# Designing a minibinder against the protease Prp

Prp is a ribosomal processing cysteine protease, here from Eubacteriales, and the sequence used may be one domain of it. The site lay mostly across its β-strands, where aromatic and aliphatic side chains sit among polar and charged ones.

Target sequence: MTHITFFKNSEKEITGFYSAGHAGYAESGSDIICSAISVLTINTINSIEAFTDDKFDVSVNEDEGIVIFKMAMPVSPETSILLKSYELGVSSVAEDNPKYLSISVKEV

The starting design was a 90-residue minibinder that faced these strands with its first two helices.

Starting sequence: SSERKDSAEFFKAVIEHIEYEFKNGEDIKIALKQVKFSEKFLEENEDEFDDEDDYENLKEAFEILREALESGGKNIEEAFKKIRKILKKV

All structures and binding outcomes here came from computation, not experiment. Each variant was made from, and compared with, the best design so far, called the reference.

## I15T/F37A

Binder Ile15, in helix 1, had no stable target contact, while Phe37, in helix 2, lay against target Ser59, Val60, Asn61, Ile66 and Ile68. The binder bearing I15T/F37A was predicted to stick better than the starting design and became the reference. Ala37 kept only target Ile66, and binder Val14 reached target Tyr18. Losing bulk may have let the helices settle, though Thr15 could have contributed indirectly.

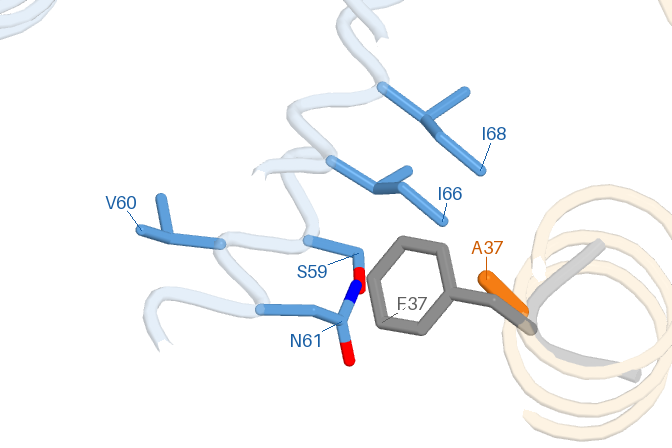
F37A near target Ser59, Asn61, Ile66 and Ile68, with the old side chain gray, the new one orange and target residues blue. Dashes in these pictures mark polar contacts in a single prediction; a bond that most other predictions lack is treated as absent in the text.

## H17A/N45F

Binder His17, in helix 1, hydrogen-bonded to target Thr5, and Asn45, in helix 2, touched target Asp57. H17A/N45F yielded a binder expected to grip about as firmly as the reference, which stayed in place. Ala17 met target Phe7 and Phe45 added target Lys70, perhaps offsetting lost hydrogen bonding.

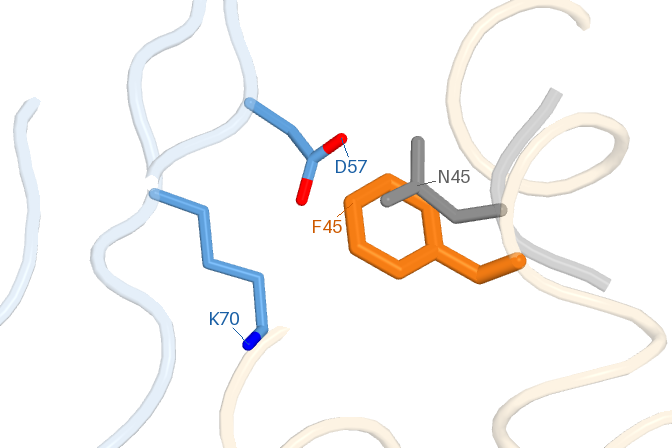
N45F beside target Asp57 and Lys70.

## D27E

Binder Asp27 sat in a loop without a lasting target contact. The modelled interaction of the D27E variant lost strength against the reference. The binder could not be placed reliably, so contacts offered no explanation.

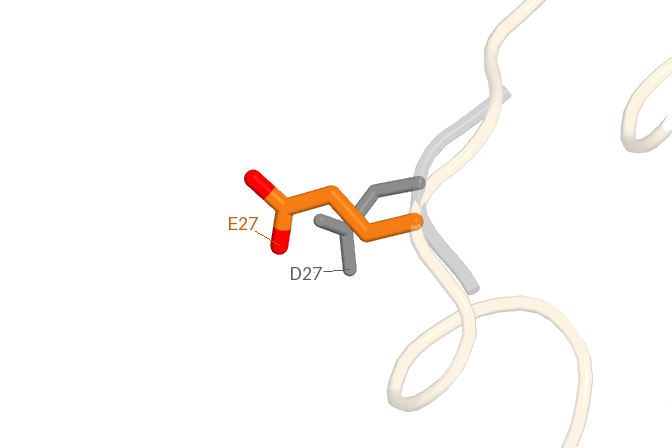
D27E, with no target residue close enough to draw.

## E26M

Glu26, in the same binder loop, grazed target His3. For predicted binding, E26M was detrimental. Met26 found no steady partner, though losing so faint a contact hardly explained the result.

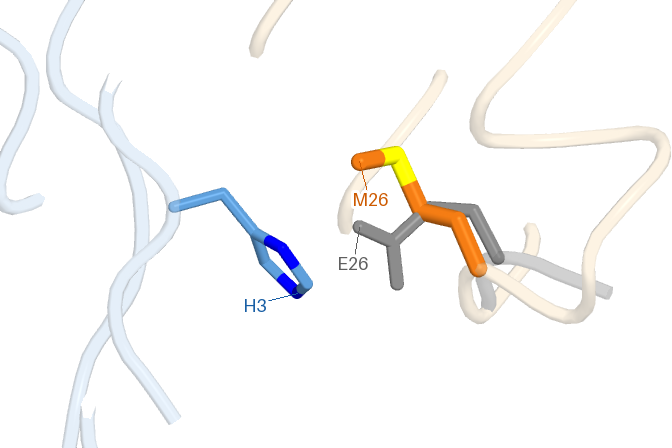
E26M near target His3.

## F11V/F41L

The binder was altered by F11V/F41L, replacing a helix 1 ring that touched target Lys70 and a helix 2 ring that covered target Asp57, Val58, Ser59, Ile68 and Lys70. Its predicted grip was greatly loosened, and no dependable binding arrangement emerged. Lost aromatic packing was a plausible cause, but either change could have been responsible.

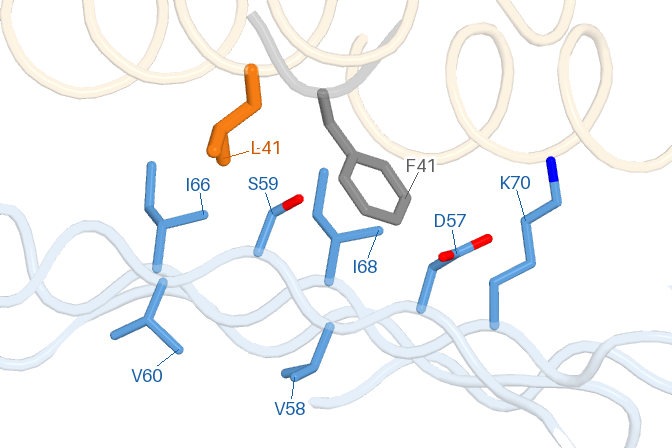
F41L among target Asp57, Val58, Ser59, Ile68 and Lys70.

## E9A/A37L/E48Y

Binder Glu9, in helix 1, touched target Val108. In helix 2, Ala37 touched target Ile66, and Glu48 formed a salt bridge with target Lys70 near the like-charged Asp57. The binder bearing E9A/A37L/E48Y was predicted to stick far worse than the reference, and its placement was uncertain. Renewed bulk at position 37 or the missing salt bridge may have mattered.

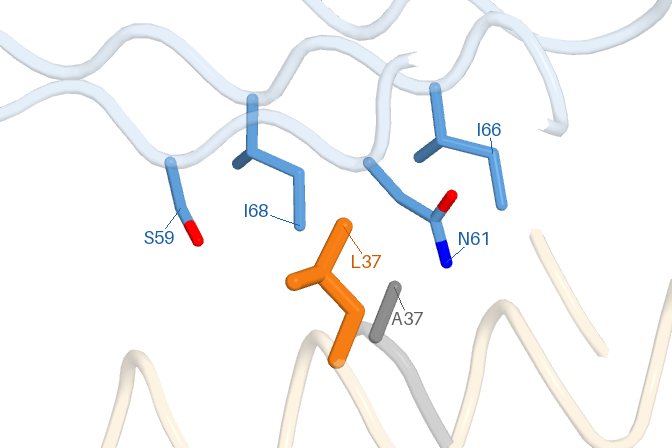
A37L near target Ser59, Asn61, Ile66 and Ile68.

## E21D

Binder Glu21, in helix 1, only brushed target His3. E21D yielded a binder computed to grip far more firmly, and it became the reference. Asp21 hydrogen-bonded to target His3, as did binder His17, although binder Lys33 lost its salt bridge with target Glu64. One carbon shorter, aspartate probably held the same charge in a better place for the histidine.

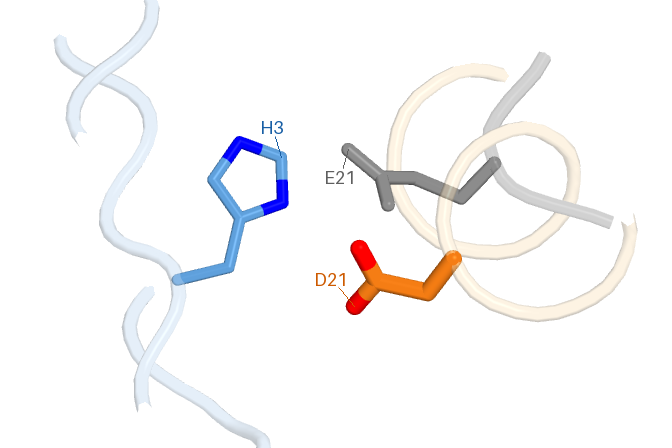
E21D beside target His3.

## H17A/Q34L

Binder His17 now hydrogen-bonded to target His3 and Thr5. Gln34, in helix 2, hydrogen-bonded to target Tyr18 and touched Ala20 and Ile66. The modelled interaction of the H17A/Q34L variant gained strength, and both changes were kept.

Ala17 rested on target Phe7 and Tyr18, and Leu34 on target Tyr18, Ile66 and Ile68. Covering this greasy patch apparently outweighed the lost hydrogen bonds, including the one from binder Asp21 to target His3.

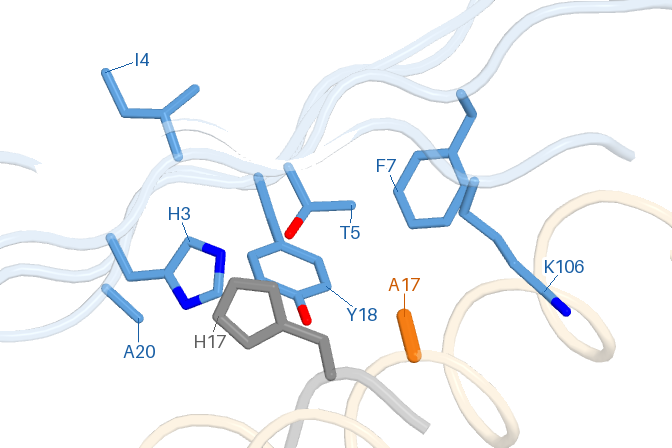
H17A near target His3, Thr5, Phe7 and Tyr18.

## E9S/F41M

Binder Glu9 skimmed target Val108, while Phe41 spanned target Asp57 to Ser59, Ile68 and Lys70. For predicted binding, E9S/F41M was roughly neutral, and it was not kept. Ser9 touched target Val108, and Met41 retained all the ring's partners except Ser59, suggesting that a long, flexible side chain could stand in.

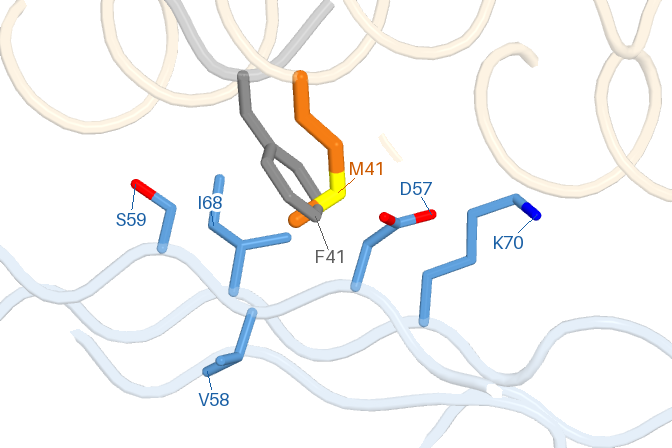
F41M against target Asp57, Val58, Ser59, Ile68 and Lys70.

## E26M/K33R/N45F

The binder was altered by E26M/K33R/N45F. Beforehand, Glu26 grazed target His3, Lys33 in helix 2 touched target Ile66 and was again paired with Glu64, and Asn45 touched target Asp57. The predicted grip was tightened, making this the reference.

Met26 lay against target His3, Arg33 hydrogen-bonded to the backbone of target Glu64, and Phe45 covered target Asp57 and Lys70. Binder Asp6 also gained a salt bridge to that lysine. No change could be credited separately, but E26M had hurt alone, so its effect may have depended on context or been outweighed.

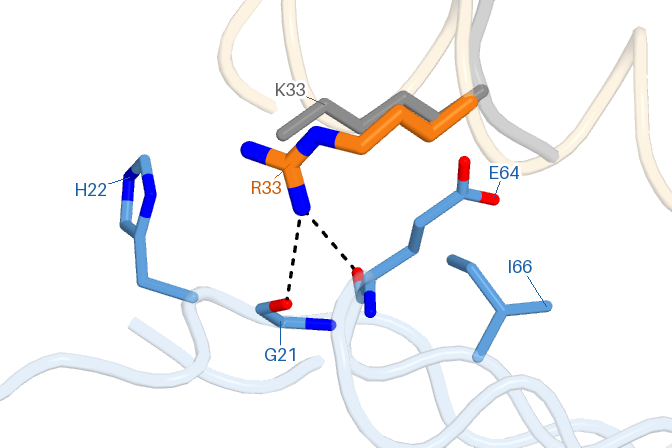
K33R near target Glu64 and Ile66.

## E3M/L34F

Binder Glu3, in a loop, had no regular partner, while Leu34 nestled against target Tyr18, Ala20, Ile66 and Ile68. The binder bearing E3M/L34F was predicted to stick far worse than the reference. Met3 stayed unengaged and Phe34 had the same neighbours as leucine, so contacts did not explain the drop. The rigid ring may have fitted poorly.

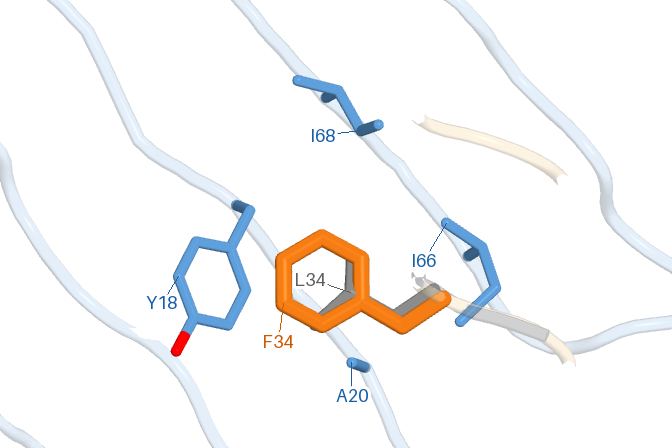
L34F among target Tyr18, Ala20, Ile66 and Ile68.

## R33K/E48R

Binder Arg33 bonded to the backbone of target Glu64, and Glu48 sat near target Asp57. R33K/E48R yielded a binder expected to grip about as firmly as the reference, which was retained. Lys33 and Arg48 formed salt bridges with target Glu64 and Asp57, respectively. Such pairs may have added little because water competes for charged groups.

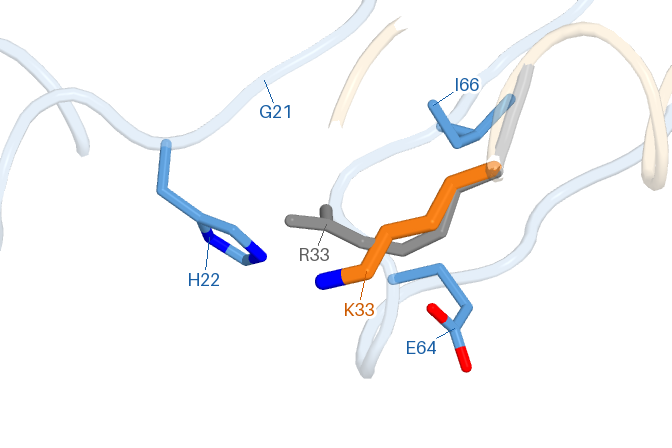
R33K near target Glu64 and Ile66.

## D6G/F10E

In binder helix 1, Asp6 paired with target Lys70, and Phe10 lay on target Phe7, Ile68 and Lys70. The modelled interaction of the D6G/F10E variant lost a great deal of strength against the reference. Gly6 made no steady contact, and Glu10 kept only target Lys70, now with a salt bridge. That probably could not replace hydrophobic packing, and glycine may also have weakened the helix.

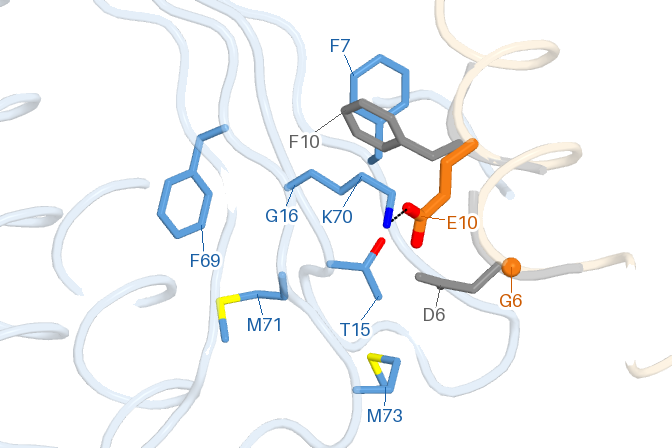
D6G/F10E near target Phe7, Lys70 and Met73.

## E3K/F10E

This variant changed the binder's unengaged Glu3 along with Phe10, the ring on target Phe7, Ile68 and Lys70. For predicted binding, E3K/F10E was detrimental. Lys3 found no partner, while Glu10 again paired with target Lys70, which binder Asp6 let go. Both F10E variants pointed toward the missing ring, although neither isolated it.

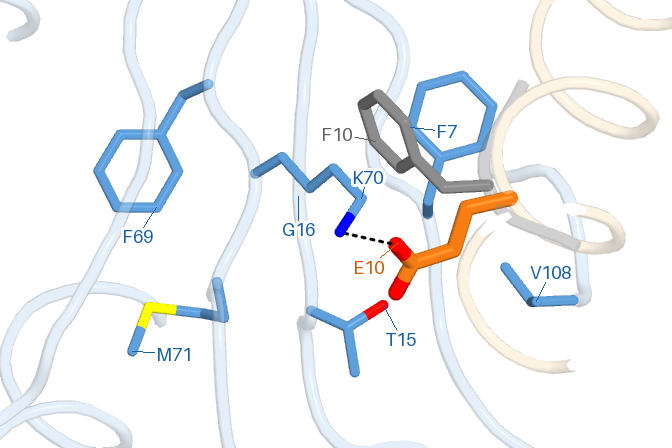
F10E near target Phe7 and Lys70.

## M26F/F41T

The binder was altered by M26F/F41T, where Met26 had touched target His3 and Phe41 had covered the patch around target Val58 and Ile68. Its predicted grip was sharply loosened, leaving no trustworthy placement. Threonine was plausibly too short and polar for that patch, though Phe26 may have shared the blame.

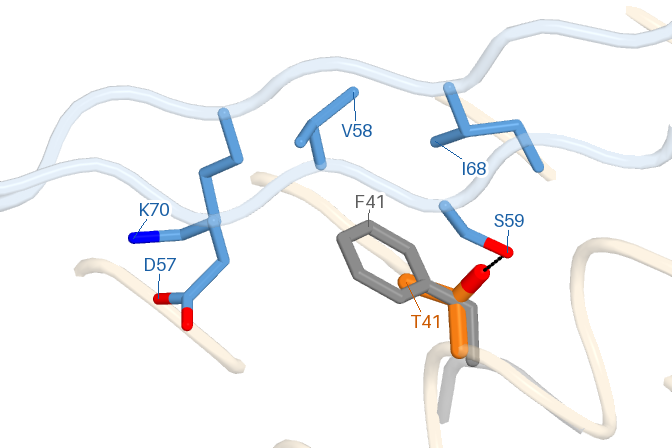
F41T beside target Asp57, Val58, Ser59, Ile68 and Lys70.

## F10Y/I18V

In binder helix 1, Phe10 touched target Phe7, Ile68 and Lys70, and Ile18 met target Tyr18 through packing and a backbone hydrogen bond. The binder bearing F10Y/I18V was predicted to stick about as well as the reference and was not adopted. Tyr10 exchanged target Ile68 for a hydrogen bond to the backbone of target Phe69, seemingly an even trade. Val18 preserved isoleucine's contacts.

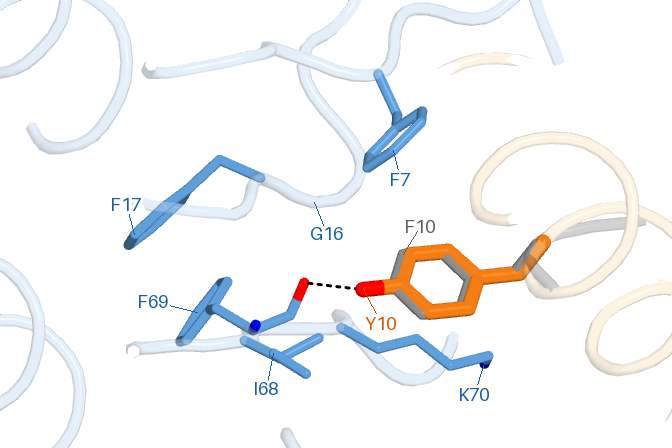
F10Y near target Phe7, Ile68, Phe69 and Lys70.

## A17I

Binder Ala17 sat against target Phe7, Tyr18 and Lys106, its backbone hydrogen-bonded to that tyrosine. A17I yielded a binder computed to grip far less firmly than the reference. Ile17 added target Thr5, but binder positions 17 and 18 both lost their backbone bonds to target Tyr18. Since histidine had fitted earlier, branching near the backbone may have mattered more than size.

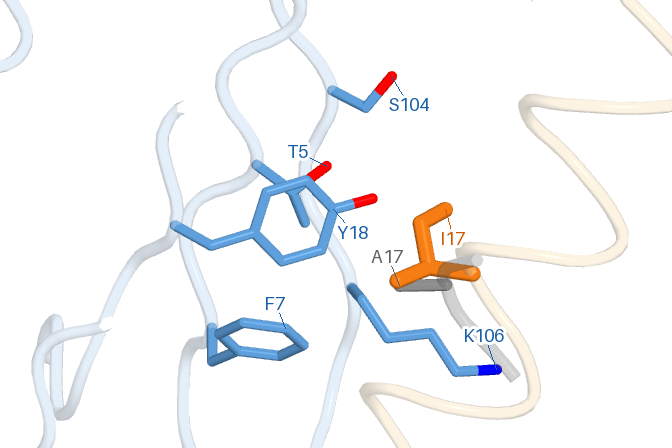
A17I among target Thr5, Phe7, Tyr18 and Lys106.

## L34E/A37D

Binder Leu34 and Ala37 shared target Ile66, with the leucine also covering target Tyr18, Ala20 and Ile68. The modelled interaction of the L34E/A37D variant lost much of its strength against the reference. Glu34 and Asp37 hydrogen-bonded to target Tyr18 and Asn61, respectively, but this probably could not repay the cost of placing two negative charges against a hydrophobic surface.

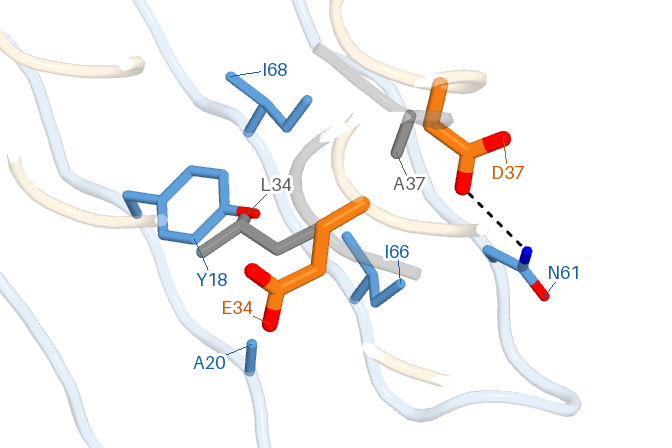
L34E/A37D near target Tyr18, Asn61, Ile66 and Ile68.

## The final design

The best design carried I15T/H17A/E21D/E26M/K33R/Q34L/F37A/N45F and was predicted to bind far better than the start, with a confidently modelled interface.

Final sequence: SSERKDSAEFFKAVTEAIEYDFKNGMDIKIALRLVKASEKFLEEFEDEFDDEDDYENLKEAFEILREALESGGKNIEEAFKKIRKILKKV

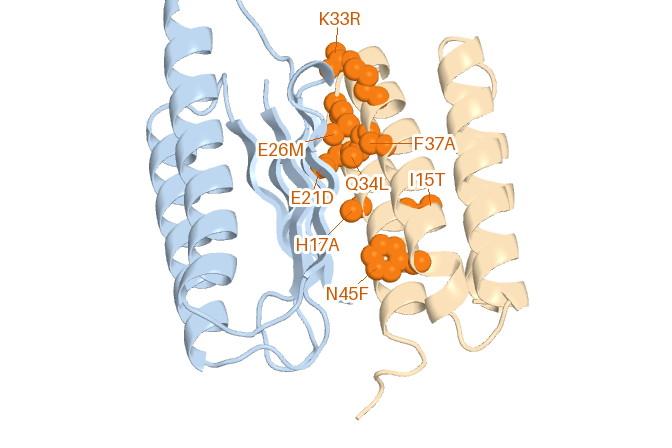
The final complex, with the target pale blue, the binder pale orange and side chains that differ from the start as orange spheres.

## What Prp wants from a binder

The predictions favored hydrophobic cover over target Phe7, Tyr18, Ile66 and Ile68. On the binder, that meant an aromatic ring at position 10, leucine at 34, and phenylalanine or possibly methionine at 41, with alanines at 17 and 37 apparently allowing a close approach.

Around that core, they favored aspartate at 21, the only change to bring a gain alone, which ended up hydrogen-bonded to target Thr5 and Tyr18. Binder Met26, Arg33 and Phe45 helped as a group, while extra salt bridges brought no clear benefit.

The clearest thing to avoid was isoleucine at 17, and glutamate at 27 also hurt alone. Acids at 10, 34 or 37, phenylalanine at 34, leucine at 37, and leucine or threonine at 41 all appeared in variants predicted to bind worse, though always alongside other changes.